Mutating a minibinder against a UspA domain-containing protein

The target is a UspA domain-containing protein: MTVLIGYVPTPVGEAALEAGLVEAAAHGDDAVILNSPRRGSTVDANLVGPEAEARLVAAAAERGVTASVDHAEHGADIVDAFSTAIERTGARLVVIGLRRRSPVGKLVMGSDAQRLLLELDAPVLAVKPAR

The starting binder is: MSLKAKLQELNEKKNGEPFGVFLEDGKYYVAPASEINDDFKASDLDGEPSISADSALEAVEKYIEYLEQ

In silico complex, binder last:
Amino acid sequence: MTVLIGYVPTPVGEAALEAGLVEAAAHGDDAVILNSPRRGSTVDANLVGPEAEARLVAAAAERGVTASVDHAEHGADIVDAFSTAIERTGARLVVIGLRRRSPVGKLVMGSDAQRLLLELDAPVLAVKPAR
Amino acid sequence: MSLKAKLQELNEKKNGEPFGVFLEDGKYYVAPASEINDDFKASDLDGEPSISADSALEAVEKYIEYLEQ
């Protein structure tokens, strides 16, 4: 079976990665690490390049987990990106981090995590990073 | 039993309300999906028992048992 891990290179994404790899190791699953920066974002720091991809695969291997990195289509809606990945992989579990909301958008917009919890066809584990 | 099947059982007991599982400080919890957001934490579960577990499946199982009391 497959654990699908939503990842960006931030403390939130690293928390999702750690928890998702623990879940995969515990069940003998493989992992697909979905690099999915926010739609419309111009911040390239959230993209995973070849060196970071190798680090992620190596980190999984340290836990005995076979992992691959997948990239959401640029500009894709986050629910669509995860739904596509679930259909492709047959993931039994989706793991995401709880991200700090922008102060400007906090009151008028739902969180991406909440949308994923409400709209995905697979169970979602939401991970709060350690302090 | 699968986590998906247990979450479906919980949803049925709650008249179709969706629930999510979250991990905080090494413990698993269940809450209505509408309450889980970027600033959410286990201490925000006012009016509901804070039922923690060592796995996602166990957290859902414990919450269902609570509802059946």

Every structure here is a computational prediction, and every outcome is scored at the modelled interface rather than measured.

What does the binder mutation K4->R do to the starting design, the first parent? The prediction is essentially unchanged, so the parent stays. Both lysine and arginine reach from the first helix to lie against target P123 and hydrogen bond to the backbone of target D121, suggesting that either long, positive side chain serves.

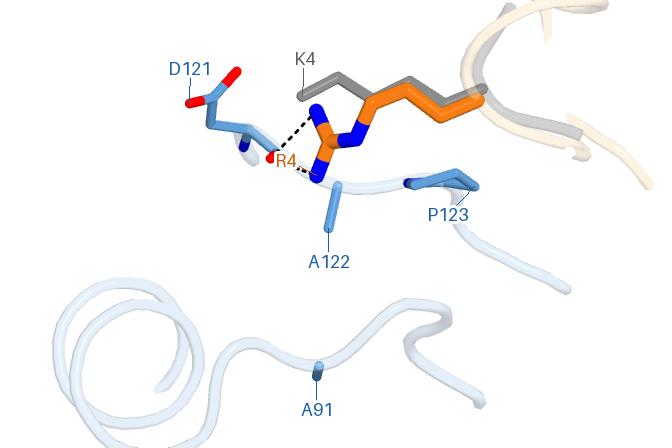
Binder K4->R is shown near target D121 and P123, with the old side chain gray, the new one orange and target residues blue. Here and below, any dashes link polar atoms that lie close in one sampled model; the description keeps to bonds found in a majority of the models.

How does L3->Y/G20->Y/A33->L fare? It comes out far behind in the prediction and is dropped. In the parent, L3 rests on target P123, G20 grazes target L117 and A33 meets target L118. Three larger side chains may crowd these close fits, but the variant cannot be placed reliably and no single mutation can be blamed.

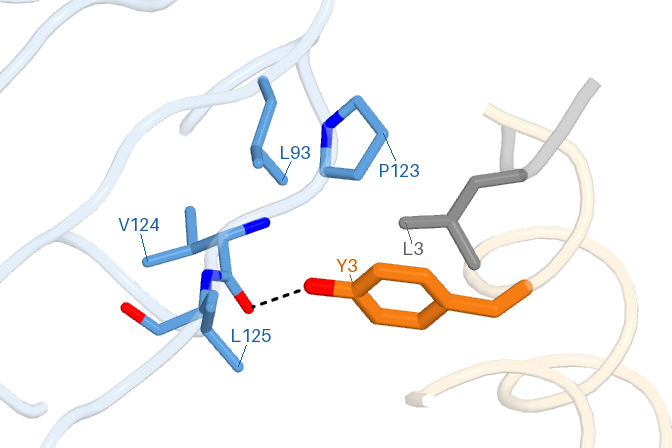
Binder L3->Y is shown with target L93, P123, V124 and L125.

Does P18->Q, in a binder loop, make a difference? It scores about level with the parent and is not kept. Proline sits against target L118 while glutamine only brushes it, so that contact seems to contribute little.

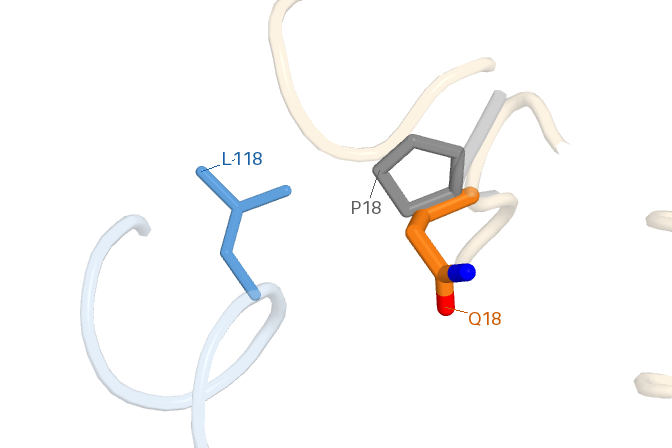
Binder P18->Q is shown beside target L118.

What follows from L3->H alone? The variant is expected to be a much weaker binder, and leucine stays. No dependable bound arrangement emerges. Leucine in the first helix covers the nonpolar ring of target P123, a job for which the more polar histidine is probably ill suited.

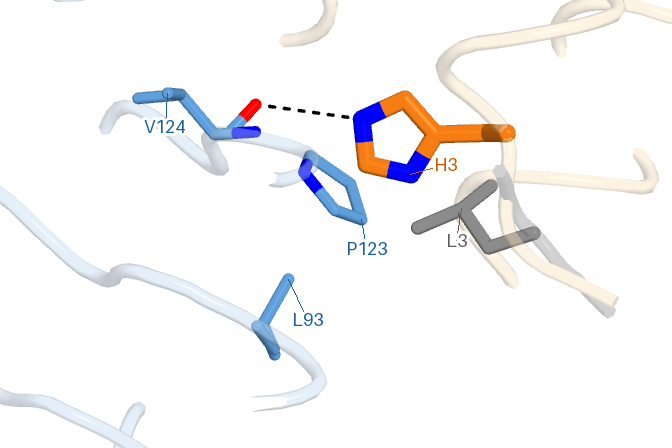
Binder L3->H is shown with target L93, P123 and V124.

What happens when F40->Y adds a hydroxyl to a binder loop? The score hardly moves, and the parent is retained. The binder shifts, position 40 loses its backbone hydrogen bond to target K128, and binder F22 settles against target L98. The loss and gain may offset each other.

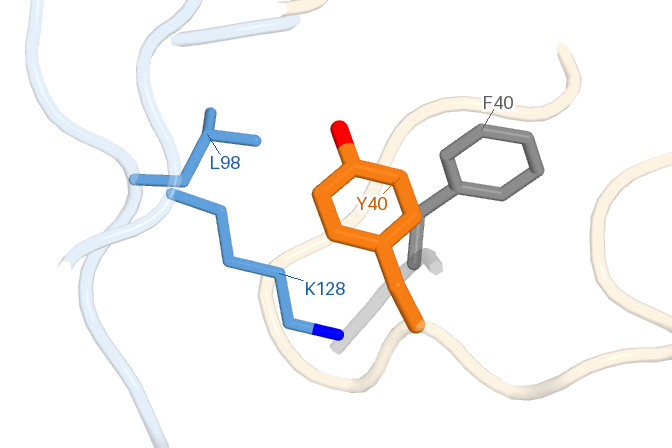
Binder F40->Y is shown near target L98 and K128.

How does V21->I, in the binder's first strand, compare? The modelled interface improves, and this variant becomes the parent. Valine contacts target L125 and pairs backbone to backbone with target A126. Isoleucine keeps both interactions and adds a backbone hydrogen bond to target V124, while binder K4 gains a salt bridge to target D121. The larger side chain, still well suited to a strand, may seat the binder more fully along the target's strand.

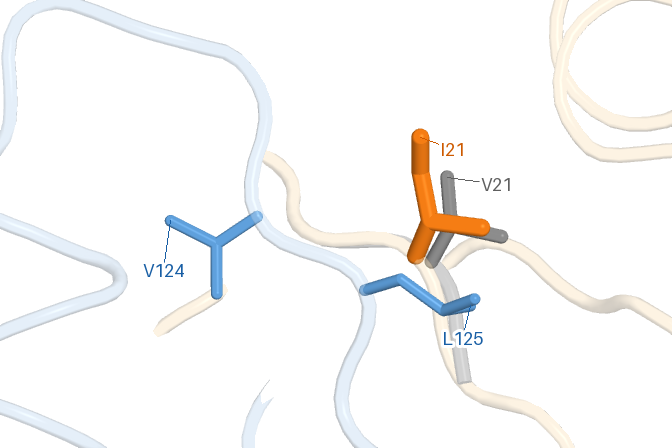
Binder V21->I is shown with target V124 and L125.

With I21 in place, what does G20->I/S34->V/D38->N do? It is far inferior by the score and is discarded. The parent's G20 lightly touches target L117 and V124, its S34 backbone bonds to target Q114, and its D38 contacts target R99 and hydrogen bonds to target S111. Bulk at binder position 20 might obstruct strand pairing, but without a trustworthy model of the complex the cause remains open.

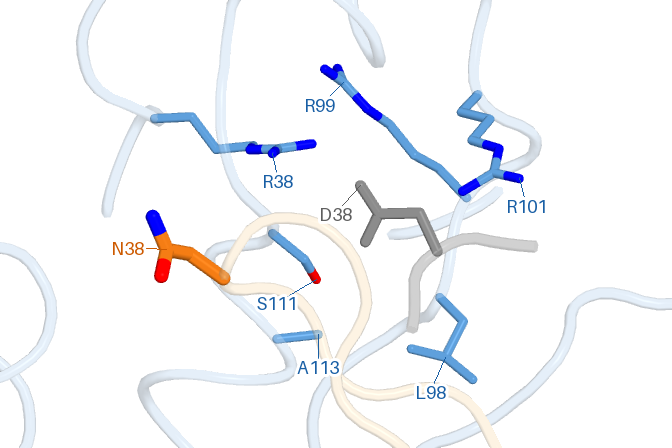
Binder D38->N is overlaid on the parent's pose near target R99, R101 and S111.

Where does L3->I/Y28->D/D38->N land? It falls far behind in the prediction, leaving the parent in place. Besides altering the residues facing target P123 and R99, it removes binder Y28, a second-strand tyrosine that lies on target L125 and hydrogen bonds to target E23. Aspartate could repel that glutamate, though the variant's placement is uncertain and the three effects cannot be separated.

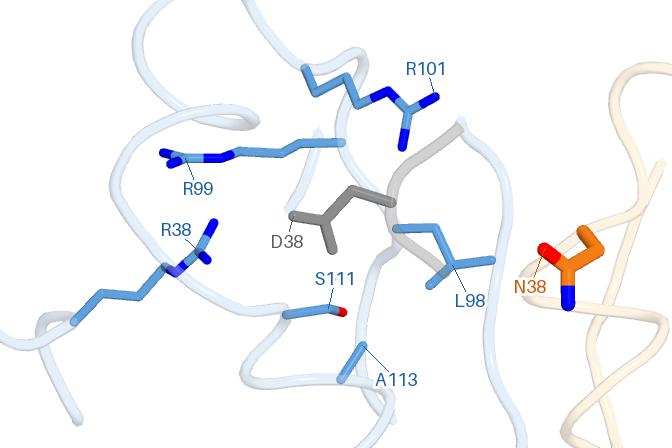
Binder D38->N is superimposed on the parent's pose beside target L98, R99 and S111.

What is the effect of K4->T? The modelled interface deteriorates, so lysine is kept. Threonine still touches target P123 but loses both the salt bridge to target D121 and the hydrogen bond to its backbone. It is uncharged and presumably too short to reach.

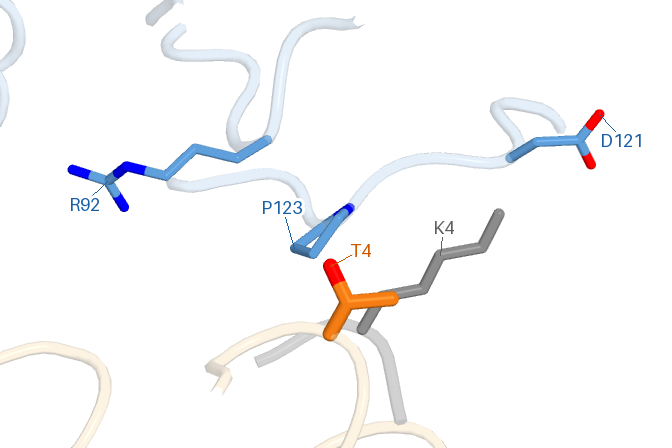
Binder K4->T is shown with target R92, D121 and P123.

How does the round with L23->M/I36->L/F40->M turn out? The variant is inferior by the score and is set aside. Binder M23 preserves the strand's backbone bonds but trades contact with target L125 for target A19, and binder M40 keeps the backbone bond to target K128. Binder L36 holds on to target L117 while losing target L98 and the bond to target Q114. The losses at binder positions 23 and 36 are both plausible causes.

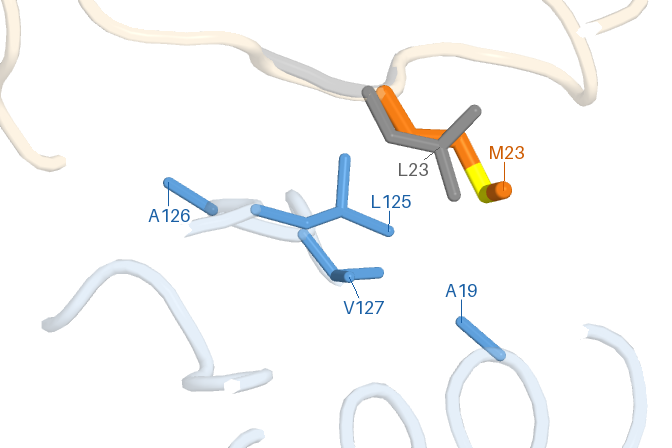
Binder L23->M is shown among target A19, L125, A126 and V127.

What if K4->E reverses the charge? This is expected to be a weaker binder and is not adopted. Glutamate still meets target P123, but every interaction with target D121 disappears, and binder L3 comes off target P123. Together with arginine and threonine, this suggests that a long, positive side chain best suits the nearby aspartate.

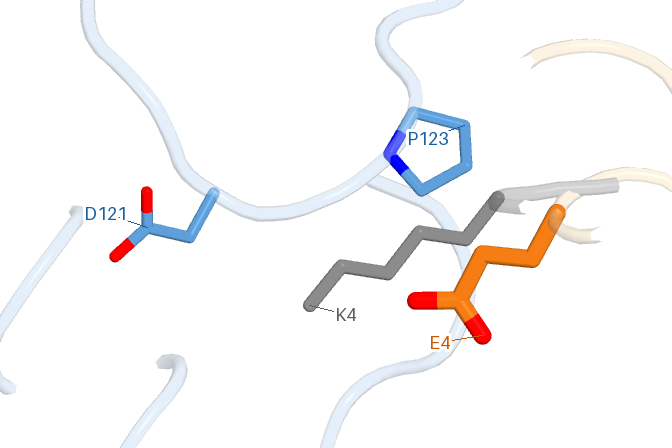
Binder K4->E is shown beside target D121 and P123.

What comes of L3->V/K4->Y/I21->Y? It trails the parent by a wide margin in the prediction and is dropped. The replaced residues engage target D121 and the run from P123 to A126. Two bulky rings and a shortened side chain may disrupt that whole stretch, although no reliable pose is available to show how.

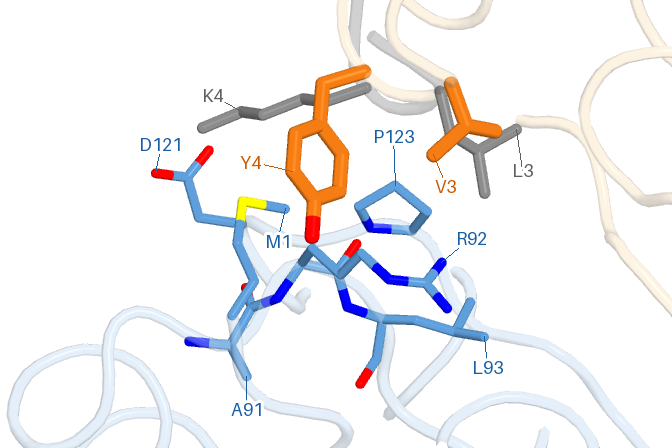
Binder K4->Y and L3->V are laid onto the parent's pose near target L93, D121 and P123.

How does the binder respond to the loop mutations I36->V/D39->S/F40->L? The score is about even, and the parent continues. Binder position 36 gives up target L98, Q114 and L117 for a faint touch on target L107. Binder position 39 loses a salt bridge to target R101, position 40 its bond to target K128, and D38 its contact with target R99. Binder F22 gains target L117, but the contacts do not explain why so many losses cost so little.

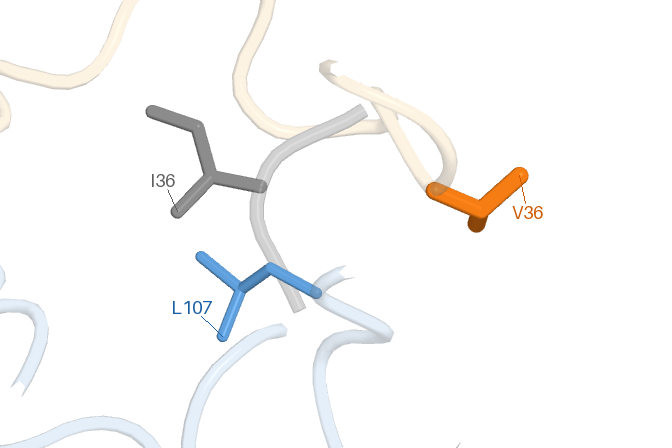
Binder I36->V is shown near target L107, with the parent laid onto the variant's pose.

What does L3->E do in the first helix? The modelled interface deteriorates sharply, and leucine remains. Glutamate still contacts target P123 and forms a salt bridge with target R92, but it sits close to the negative target E23. Binder K4 loses its bonds to target D121, and binder I36 its bond to target Q114. As with histidine, a polar group here seems to unsettle the wider interface.

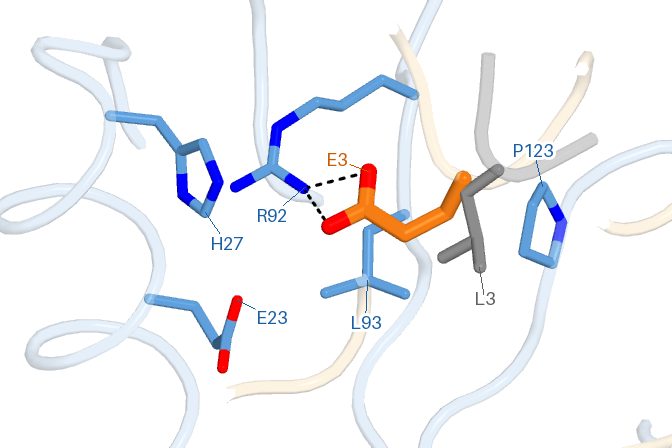
Binder L3->E is shown with target E23, R92 and P123.

How does G20->D/F22->Y/S34->L measure up? Far weaker binding is predicted, and it is not carried forward. The parent's F22 lies across target L98, A126 and K128, its G20 skims target L117 and V124, and its S34 bonds to target Q114. Adding a charge and a hydroxyl to this largely nonpolar patch could be costly, but the variant has no convincing placement to confirm it.

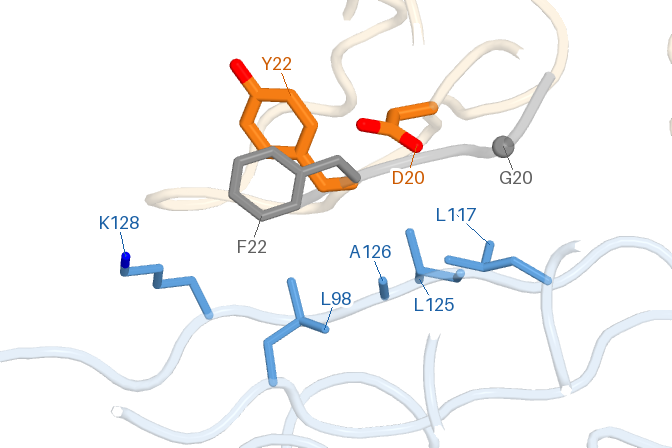
Binder F22->Y and G20->D are overlaid on the parent's pose near target L98, L117, A126 and K128.

What about I21->S/L23->V/I36->L? It is greatly inferior by the score, so the parent stands. Binder I21 and L23 pair with the target's strand and cover target L125 and V127, while binder I36 meets target L98 and L117. Smaller strand side chains probably remove nonpolar cover, though the new contacts cannot be modelled with confidence.

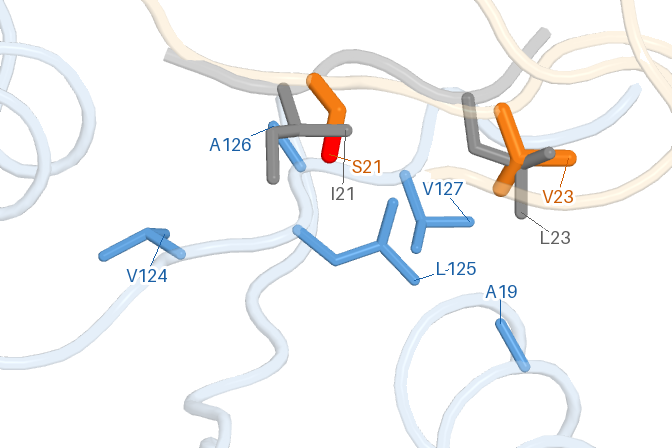
Binder L23->V and I21->S are shown with target A19, L125 and V127.

Does I21->L change the picture? The prediction is roughly a tie, and isoleucine stays. Leucine keeps the backbone bonds to target V124 and A126 and the contact with target L125, although binder I36 leaves target L98. Either aliphatic residue of this size appears to fit.

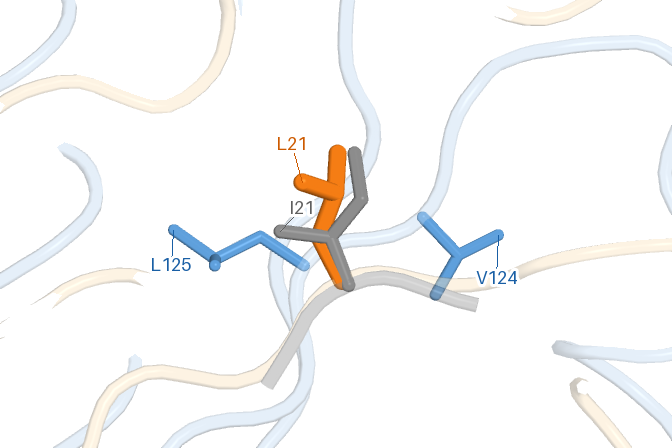
Binder I21->L is shown beside target V124 and L125.

What results from P18->K/F22->L/K41->E? It comes out ahead in the prediction and becomes the parent. Where proline only grazes target L118, binder K18 lies against it and hydrogen bonds to the backbones of target L118 and L120, at a helix end where free carbonyls can suit lysine. Binder L22 makes lighter contacts than phenylalanine, and binder I36 loses target L98. Binder position 41 exchanges a slight touch on target K128 for contact with target R101, which also gains a hydrogen bond with binder D39 and a salt bridge with binder D44. Binder D38 adds a backbone bond to target K128. A more acidic loop plausibly complements this basic patch, but no mutation can be credited alone.

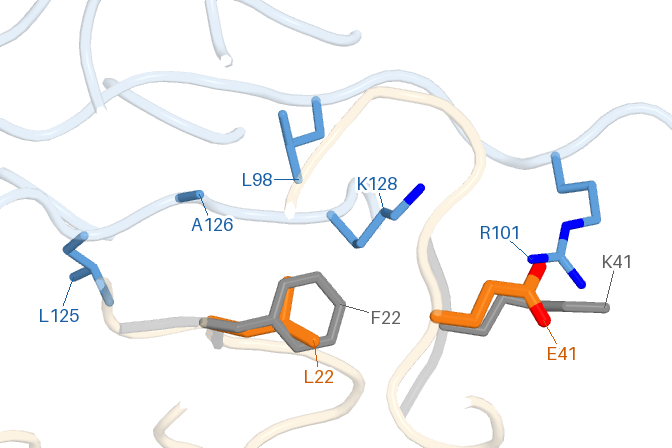
Binder F22->L and K41->E are shown with target L98, R101, A126 and K128.

On this parent, what does E24->R/Y28->A/D39->E do? It comes out far behind in the prediction and is rejected. Binder position 24 loses its salt bridge to target R100 and brings a positive charge near target K128. Binder A28 abandons target E23 and L125, although binder L23 picks up the latter. Binder E39 touches target R101 without the earlier hydrogen bond, and binder E41 and D44 disengage from that arginine. Poorer charge matching and the missing tyrosine may both contribute.

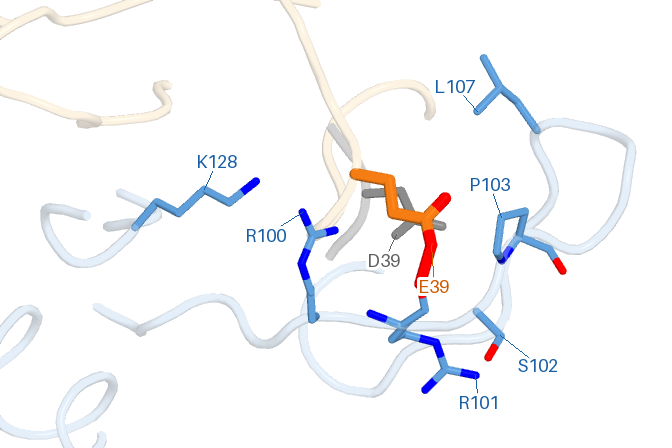
Binder D39->E is shown near target R100, R101 and K128.

The best design overall carries P18->K/V21->I/F22->L/K41->E. It is far superior to the start by the score, and its interface is predicted with confidence.

Its sequence is: MSLKAKLQELNEKKNGEKFGILLEDGKYYVAPASEINDDFEASDLDGEPSISADSALEAVEKYIEYLEQ

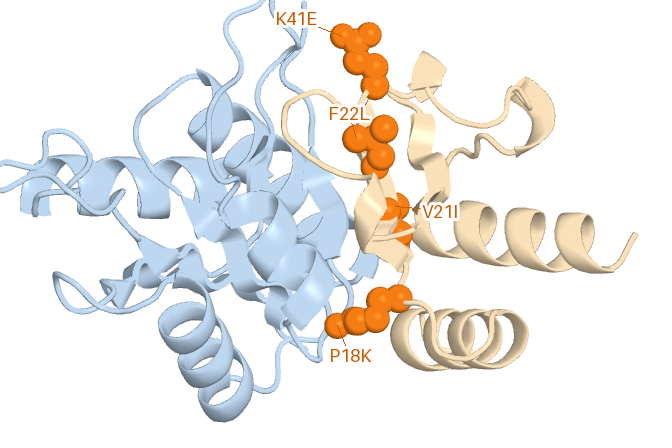
The whole final complex is shown with the target pale blue, the binder pale orange and side chains that differ from the start as orange spheres.

The predictions favor a binder strand paired with the backbone of target V124, A126 and K128, with isoleucine or leucine at binder position 21 and leucine retained at 23 to cover target L125 and V127. Beside target P123 they favor binder L3 and a long, positive residue at binder position 4, although K4's bonds to target D121 are absent from the final model. That model also sets binder K18 at the helix end near target L118, binder Y28 against target E23 and L125, and acidic binder residues at 24, 25, 41 and 44 toward target R100 and R101, features not tested singly.

The clearest things to avoid in the binder are histidine or glutamate at position 3 and threonine or glutamate at position 4. Replacing binder G20, S34, D38 or Y28, or putting a positive charge at 24, also looks risky, though only from combined mutations. Binder positions 36, 39 and 40 appear to tolerate some changes.